The target here was a DUF177 domain-containing protein from the bacterium Boudabousia liubingyangii, possibly a single domain of it. Structures and binding effects alike were computed, the effects from how a structure prediction model judged each interface, and nothing was measured.

Target sequence: MLIPIAQILREPQVPHDLELDLDVTEDWRTEYAHFVPGIYPLDLTVTASDGGVLVHAQTELDYQAECSRCVTEFEVPVEIELSEYYTTEARVAAALEEGDEDAENWPTHNGESFDLLPRLREEAILALPLLPLCEPDCEGLCADCGEPYRDLPEDHEHEVLDPRMAALKDFFKDSES

The starting binder was a 70-residue minibinder made of two helices joined by a short loop near residue 36.

Starting binder: NSERRRLYQIRNALKRLINNVKYLIRLYKRRASRERNAEKHQRDRAEIKELKELLKALEEMLEEVEKRLQ

Predicted structure:
Amino acid sequence: MLIPIAQILREPQVPHDLELDLDVTEDWRTEYAHFVPGIYPLDLTVTASDGGVLVHAQTELDYQAECSRCVTEFEVPVEIELSEYYTTEARVAAALEEGDEDAENWPTHNGESFDLLPRLREEAILALPLLPLCEPDCEGLCADCGEPYRDLPEDHEHEVLDPRMAALKDFFKDSES
Amino acid sequence: NSERRRLYQIRNALKRLINNVKYLIRLYKRRASRERNAEKHQRDRAEIKELKELLKALEEMLEEVEKRLQ
Repeated sequence: MLIPIAQILREPQVPHDLELDLDVTEDWRTEYAHFVPGIYPLDLTVTASDGGVLVHAQTELDYQAECSRCVTEFEVPVEIELSEYYTTEARVAAALEEGDEDAENWPTHNGESFDLLPRLREEAILALPLLPLCEPDCEGLCADCGEPYRDLPEDHEHEVLDPRMAALKDFFKDSES
Repeated sequence: NSERRRLYQIRNALKRLINNVKYLIRLYKRRASRERNAEKHQRDRAEIKELKELLKALEEMLEEVEKRLQ
């Protein structure tokens, strides 16, 4: 998603507001959650500063996931906000010569445009939960009958008969903390 | 037998989770390396540390499961 900046660079410290269509594809995902593919409104503000551009992007995306405890499928919105500075290759090179090793990873523009998509996609993926929960207090499934605990009576009891199944249940429950 | 099938399922689940955690560590490292705000940078570094600790625990679990499959 290339954003033209040649004219913006001629107007230092003037914010430019853009309303764009963001195309979310199938690869906006982790192992356990994915953004719903489609076209989303994206609000972008670009301001030239010190030969680079300050970029603020905001959108609201829907993601789908399976609950890691009860396997219930759910879909929820999440706000995605990116603030980034796109510098020049010359400034990256100067910073590397001065020993700032992080500079090799700074995003850059070429005087004509920058690509917003790699940074925005990364920010969105980092907003996804590692192990999704349909609700914060989900108790999961009963290992013996396979039903969600929320669907079972409070006096539901069972013996732990298979240590391998008990260990798996405890693993998923403990890994959330 | 059914025990071996369950061990294969656990192994596959651990491998998938390990791969996801490695991917997230890479993304957090990349964001941290370009983050100029000191507080946000420190939060990313803390998250990387927690994910590395989780990764080590998951890899130890995977090693134990693979031993039982031999």

In the predicted complex, the binder's first helix did most of the work. Its Leu17, Tyr23, Leu24, Leu27 and Tyr28 lay against a greasy stretch of the target that includes Tyr32, Ile125, Leu126 and Leu130. Around them, binder arginines paired with target acids: Arg16 with Glu31, Arg30 with Glu122, Arg31 with Glu123, and Arg34 with Glu84 and Glu122. Arg34 also sat close to a target arginine, Arg119. The second helix had no steady contacts of its own. Each mutant below was compared with the running best, which at the outset was this design.

The first mutant carried p.His41Lys, near the start of the second helix. As a variant of the running best, it was predicted to be a stronger binder of the target. His41 had made no steady contact, whereas Lys41 formed a salt bridge with the target's Asp102. A lysine's full positive charge beside an acid probably helped, even though the binder's Leu24 lost its packing against Leu130. The substitution was kept, and p.His41Lys became the running best.

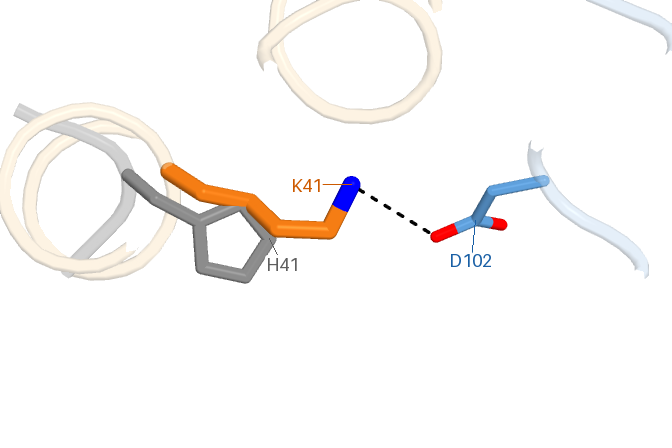
Close-up of p.His41Lys, with the old side chain in gray, the new one in orange and the target's Asp102 in blue. In every panel, a dashed line is a polar contact in that particular model; the text goes by what most predictions agree on, which may be fewer bonds.

Next came a double mutant, p.Arg36Asp in the loop with p.Glu64Tyr in the second helix. Its predicted binding trailed that of the running best by a wide margin. Arg36 had rested against the target's Tyr85 and Trp106, and Asp36 held neither. Tyr64 exchanged Glu64's contact with Phe171 for new ones with Arg164 and Met165. The shorter, oppositely charged Asp36 may have cost the loop its grip, but the pair was not separated. The running best stayed as it was.

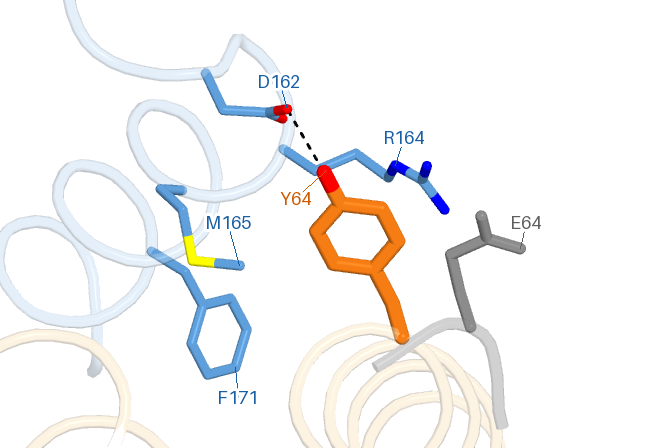
Close-up of p.Glu64Tyr, with the target's Asp162, Arg164, Met165 and Phe171 drawn.

The next mutant paired p.Leu7Met, near the start of the first helix, with p.Arg68Phe, near the end of the second. With both on the binder, predicted affinity roughly matched that of the running best. Leu7 had only grazed the target's Phe171, and Met7 only grazed Met165. Arg68 had lain against Phe171, while Phe68 moved to Arg164. One set of modest contacts replaced another, which may be why little changed. Neither substitution was kept.

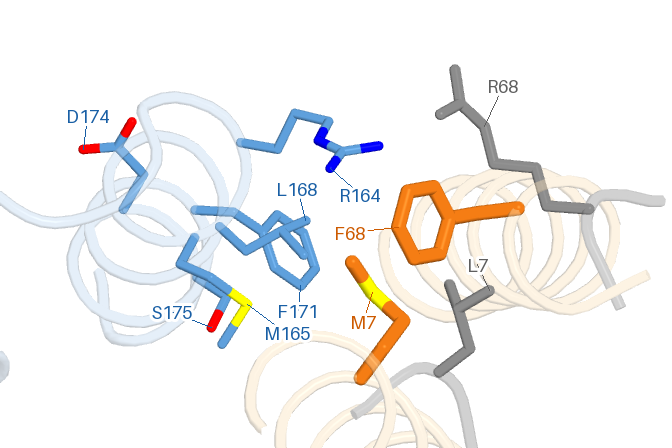
Close-up of p.Arg68Phe and p.Leu7Met, with the target's Arg164, Met165, Leu168, Phe171, Asp174 and Ser175 drawn.

Then p.Arg34Leu was tried alone, late in the first helix. It was predicted to be unfavorable for binding. Arg34 had packed against the target's Asn105, Pro107 and Arg119 and formed a salt bridge with Glu122, though its charge also sat close to that of Arg119. Leu34 kept Asn105 and Arg119 and added Trp106, but gave up Pro107 and the salt bridge. It also removed the like-charge clash, so the contacts showed a trade without settling which part of it mattered. The running best was unchanged.

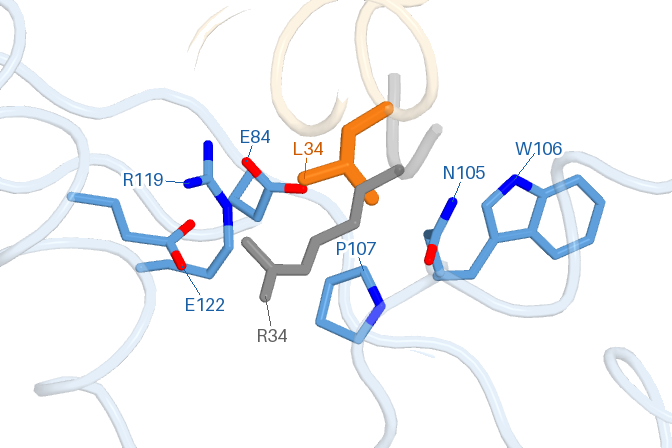
Close-up of p.Arg34Leu, with the target's Glu84, Asn105, Trp106, Pro107, Arg119 and Glu122 drawn.

The following mutant carried p.Ile10Met, in the first half of the first helix. By prediction, the binder with this substitution should bind the target about as avidly as the running best. Ile10 had packed against the target's Ala167, Leu168 and Phe171, and Met10 made no steady contact. That greasy patch was apparently adding little to the predicted binding. Ile10 stayed in place.

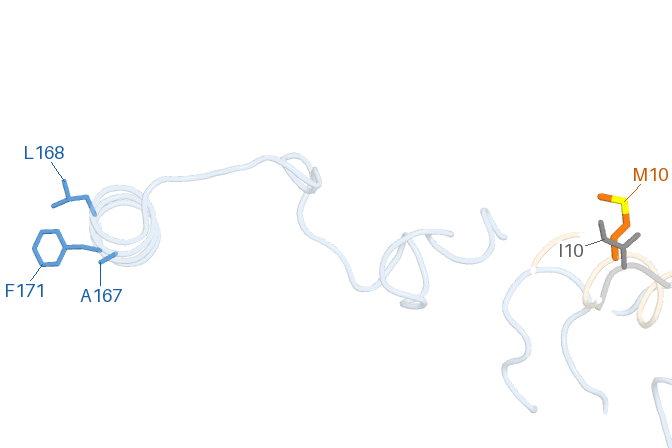
Close-up of p.Ile10Met, with the target's Ala167, Leu168 and Phe171 drawn.

Another double mutant joined p.Arg6Ile in the first helix to p.Arg45Phe in the second. As a variant of the running best, it was predicted to be a far weaker binder of the target. Arg6 had lightly touched the target's Ala167 and Asp170, and Arg45 had lightly touched Asp102. The model could not place the mutant reliably, so its new contacts cannot be read. Both substitutions traded a positive charge for a greasy side chain, but which one did the harm, and how, stayed open. Both were dropped.

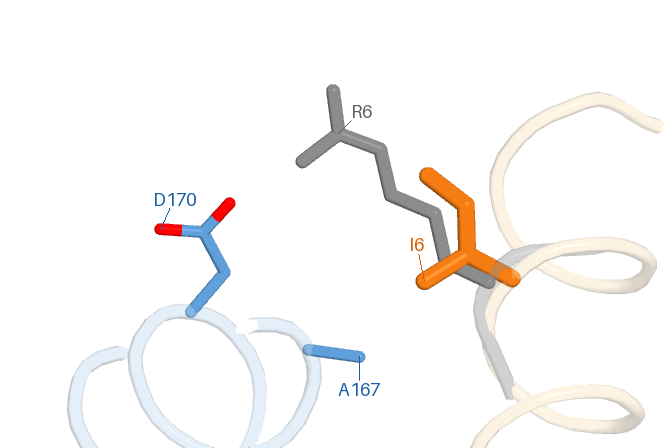
Close-up of p.Arg6Ile, the variant laid onto the earlier design's pose, with the target's Ala167 and Asp170 drawn.

The next mutant combined p.Lys15Arg in the first helix with p.Lys40Val at the start of the second. Its predicted binding trailed that of the running best. Residue 15 had no steady contact either before or after. Lys40 had only skimmed the target's Ser83, and Val40 did not reach even that. Leu24 meanwhile regained its packing against Leu130. These small shifts do not explain the loss, and the running best stood.

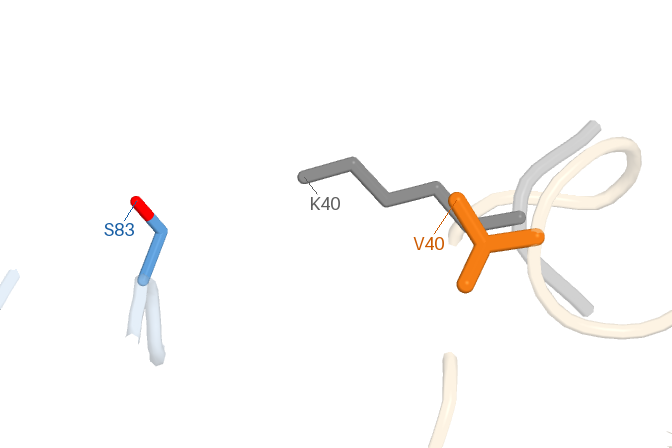
Close-up of p.Lys40Val, with the target's Ser83 drawn.

The mutant after that carried p.Ser33Gly, near the end of the first helix. With it on the binder, predicted affinity was about equal to that of the running best. Ser33 had packed against the target's Asn105, while Gly33 made only light contact with Asp102, Asn105 and Trp106. Ile10 also lost its contact with Leu168. The serine side chain is small, so there was probably little to lose. Ser33 was retained.

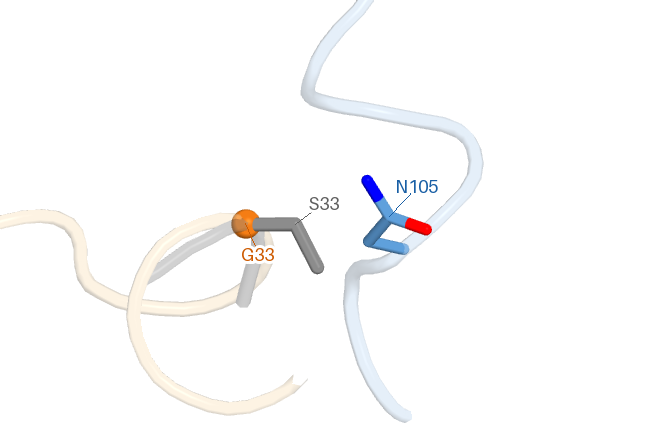
Close-up of p.Ser33Gly, with the target's Asn105 drawn.

Position 68 came up again with p.Arg68Gly. It was predicted to be roughly neutral for binding. Arg68 had lain against the target's Phe171, and Gly68 touched nothing steadily. Ile10's contact with Leu168 went missing here too. Arginine, phenylalanine and glycine had now all given similar predictions, the phenylalanine alongside Met7, which suggests that this end of the helix matters little. Arg68 remained.

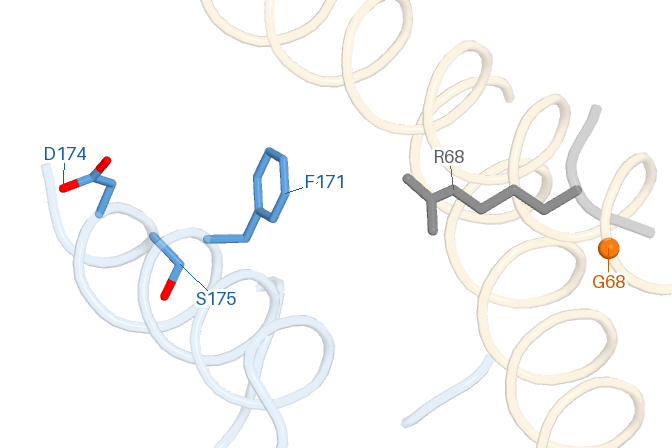
Close-up of p.Arg68Gly, with the target's Phe171, Asp174 and Ser175 drawn.

The next mutant brought together p.Ile10Glu and p.Arg34Ile, both in the first helix. By prediction, the binder with this pair should bind the target more avidly than the running best. Glu10 gave up Ile10's packing against Ala167, Leu168 and Phe171 and made no steady contact. Ile34 kept all of Arg34's packing, against Asn105, Pro107 and Arg119, while losing both the salt bridge with Glu122 and the like-charge clash with Arg119. Nearby, Ser33 gained a backbone hydrogen bond to Trp106 and packing against Asp102, and Arg30 packed against Glu122, though Arg36 let go of Trp106. Keeping the packing without the clash may have helped, but the two substitutions were never separated. Both were kept, and this mutant became the running best.

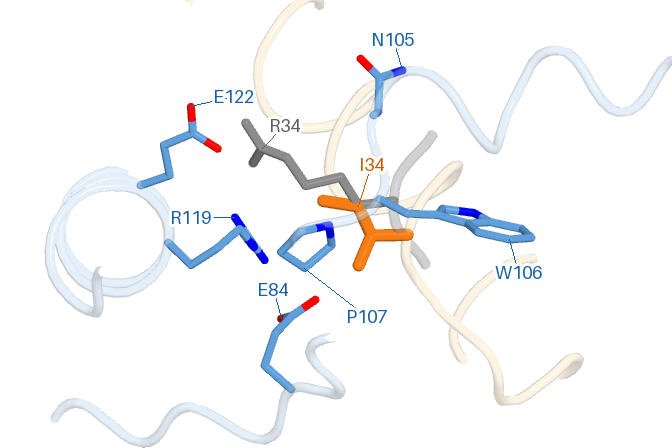
Close-up of p.Arg34Ile, with the target's Glu84, Asn105, Trp106, Pro107, Arg119 and Glu122 drawn.

A further double mutant put p.Tyr23Arg together with p.Ile34Val. As a variant of the running best, it was predicted to be a much weaker binder of the target. Tyr23 had rested against the target's Ile125, and Ile34 against Asn105, Pro107 and Arg119. The model gave no trustworthy placement for either new side chain. Putting a charge where an aromatic ring had met a greasy residue is a plausible cause, but Val34 was never tested apart from it. Tyr23 and Ile34 stayed.

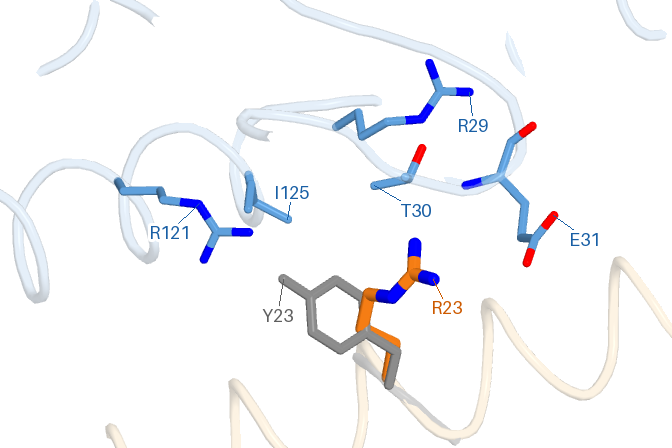
Close-up of p.Tyr23Arg, the variant laid onto the earlier design's pose, with the target's Arg29, Thr30, Glu31, Arg121 and Ile125 drawn.

The next mutant held p.Leu24Phe, in the middle of the first helix, and p.Glu53Ala, in the second. Its predicted binding surpassed that of the running best. Leu24 had made only light contact with the target's Leu126 and Leu130, whereas Phe24 packed firmly against both and against Thr30. Residue 53 touched nothing steadily before or after. Around Phe24, the side chain of Asn20 gained a hydrogen bond to the backbone of Leu130, Asn19 settled against Glu31, and Leu17 shifted from Tyr32 to Leu131. The larger aromatic side chain probably filled the greasy surface better, though Ala53 came along untested on its own. Both were kept in the new running best.

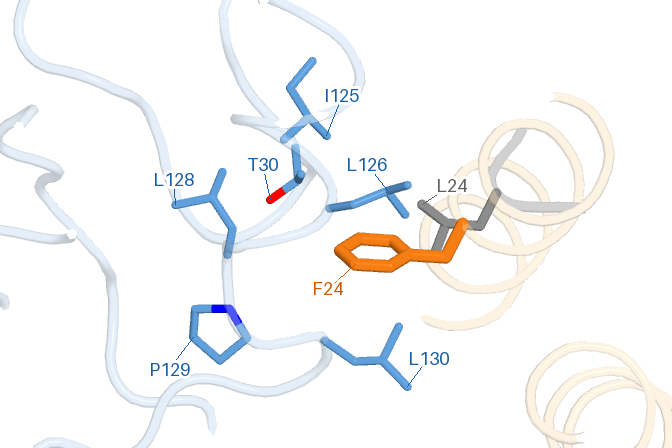
Close-up of p.Leu24Phe, with the target's Thr30, Ile125, Leu126, Leu128, Pro129 and Leu130 drawn.

Then p.Tyr28Leu, in the first helix, was paired with p.Arg45Asn, in the second. With both on the binder, predicted affinity stayed close to that of the running best. Tyr28 and Leu28 both packed against the target's Leu126. Arg45 had formed a salt bridge with Asp102, which Asn45 lost. Lys41 also pairs with Asp102, which may have softened that loss. Neither substitution was kept.

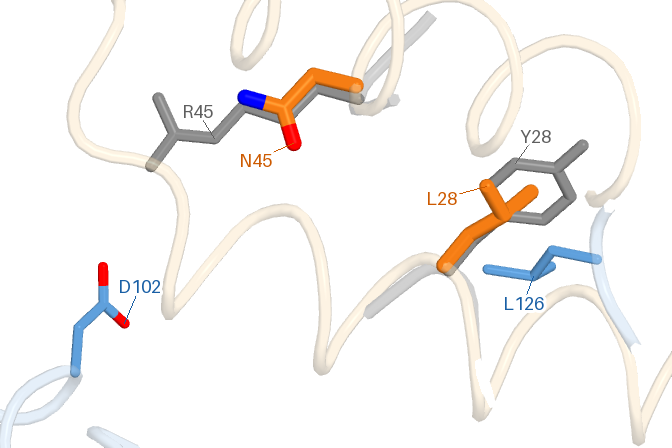
Close-up of p.Tyr28Leu and p.Arg45Asn, with the target's Asp102 and Leu126 drawn.

The next pair, p.Leu54Arg and p.Lys56Ala, lay in the second helix. Together they were predicted to be about neutral for binding. Leu54 and Arg54 both packed against the target's Phe171, and residue 56 had no steady contact in either form. An arginine's long side chain can cover a ring much as a leucine does, which fits the result. The running best held.

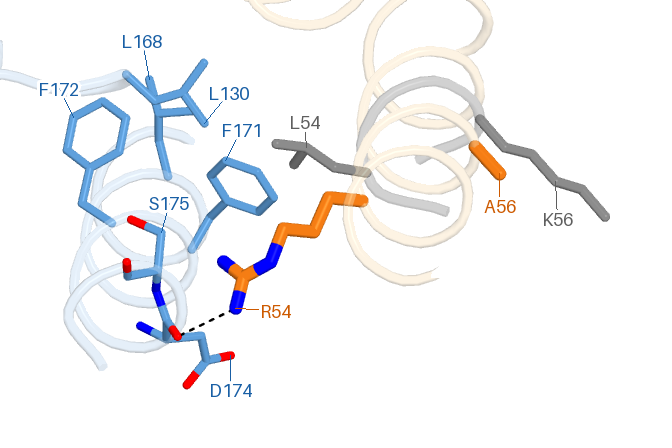
Close-up of p.Leu54Arg and p.Lys56Ala, with the target's Leu130, Leu168, Phe171, Phe172, Asp174 and Ser175 drawn.

A single substitution, p.Leu58Tyr, followed in the second helix. By prediction, the binder with it should bind the target about as avidly as the running best. Leu58 had only brushed the target's Leu168, and Tyr58 only brushed Leu131, while Leu17 moved back from Leu131 to Tyr32. The added bulk seemingly found little to press against. Leu58 stayed.

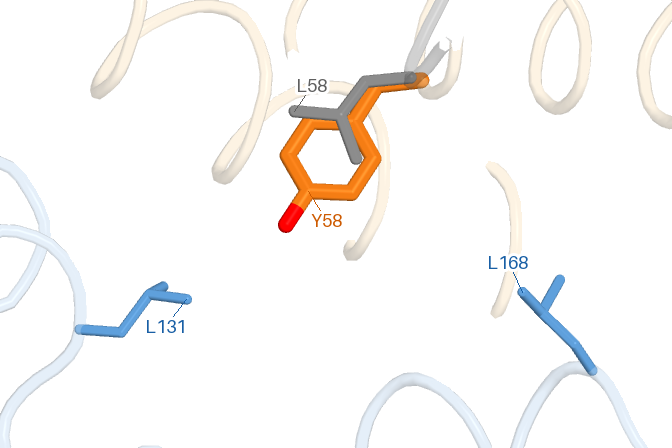
Close-up of p.Leu58Tyr, with the target's Leu131 and Leu168 drawn.

The same position returned in p.Glu50Gln with p.Leu58Ser. As a variant of the running best, this mutant was predicted to be a roughly equally effective binder of the target. Light contacts from Glu50 to Phe171 and from Leu58 to Leu168 both disappeared. Elsewhere, Arg16 packed against Glu31, while Asn19 let go of Glu31 and Arg45 lost its salt bridge with Asp102. Contacts that light were probably worth little. Neither substitution was kept.

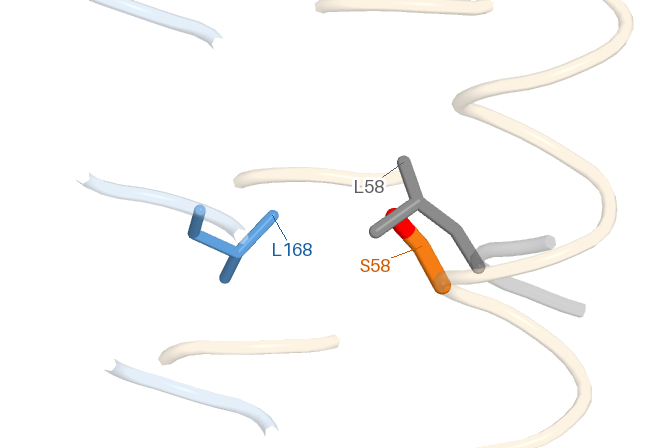
Close-up of p.Leu58Ser, with the target's Leu168 drawn.

Next, p.Met61Ala and p.Val65Ala trimmed two greasy side chains in the second helix. The predicted binding of this mutant resembled that of the running best. None of the four side chains touched the target steadily, which is reason enough for so small an effect. Met61 and Val65 remained.

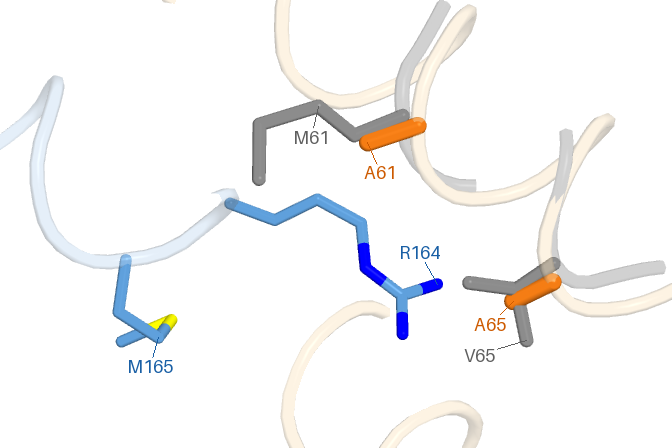
Close-up of p.Met61Ala and p.Val65Ala, with the target's Arg164 and Met165 drawn.

Another mutant joined p.Glu10Gln to p.Tyr28Lys, both in the first helix. With the two on the binder, predicted affinity was about the same as that of the running best. Gln10 gained a hydrogen bond to the target's Asp162, where Glu10 had made no steady contact. Lys28 packed against Leu126, as Tyr28 had. The new hydrogen bond brought no visible gain, and the contacts do not say why. The running best was left unchanged.

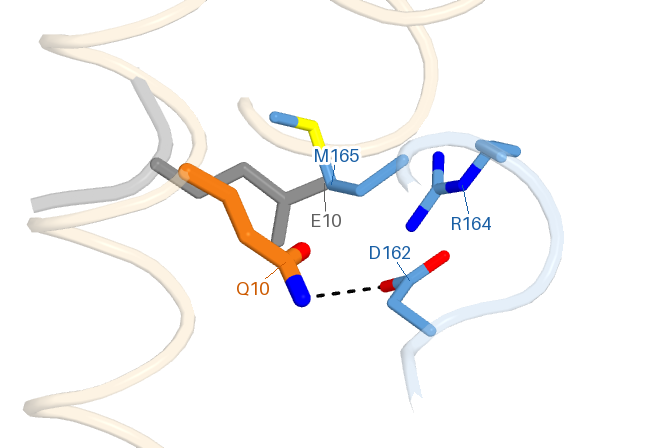
Close-up of p.Glu10Gln, with the target's Asp162, Arg164 and Met165 drawn.

That left the mutant with p.Leu24Phe and p.Glu53Ala as the best overall. It also carried p.His41Lys, p.Ile10Glu and p.Arg34Ile, and it was predicted to bind far more strongly than the starting design.

Final binder: NSERRRLYQERNALKRLINNVKYFIRLYKRRASIERNAEKKQRDRAEIKELKALLKALEEMLEEVEKRLQ

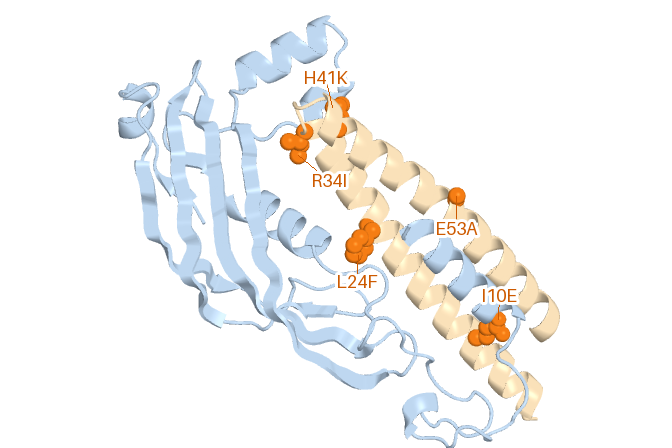
The whole final complex, with the target in pale blue, the binder in pale orange and the side chains that differ from the start shown as orange spheres.

The predictions favor a binder that presents one well-packed helix to this target. At its center, Leu17, Val21, Tyr23, Phe24, Leu27 and Tyr28 covered the target's Ile125, Leu126, Leu130 and Leu131. Position 24 seemed to want a large aromatic side chain, although Phe24 arrived together with Ala53. Position 28 was more forgiving, since tyrosine, leucine and lysine all packed against Leu126 with similar predicted binding.

Around that core, the target offered acids that suit positively charged side chains. In the final model, Arg16 met Glu31 and Glu66, Arg30 met Glu122, Arg31 met Glu123, and Lys41 and Arg45 met Asp102. Of these, only Lys41 was shown on its own to improve the prediction. Arg45 could become asparagine at little predicted cost, and the other three were never varied. Asn20 added hydrogen bonds to the target's backbone at Glu31 and Leu130, but it too went untested.

Position 34, beside Arg119, called for a side chain that packs without adding positive charge. Shape probably mattered as well: leucine alone was predicted to weaken binding, while isoleucine did well in company with Glu10. Position 10 needed no greasy side chain, and positions 58 and 68 tolerated very different ones.

The things to avoid are less certain, because the largest predicted losses all came from pairs. An acid at loop position 36 alongside Tyr64, greasy replacements for Arg6 and Arg45 together, and an arginine at position 23 alongside Val34 all did badly. Until those pairs are separated, the predictions favor leaving Arg6, Tyr23 and Arg36 alone, and spending changes where a side chain can fill the greasy surface or meet an unpaired acid.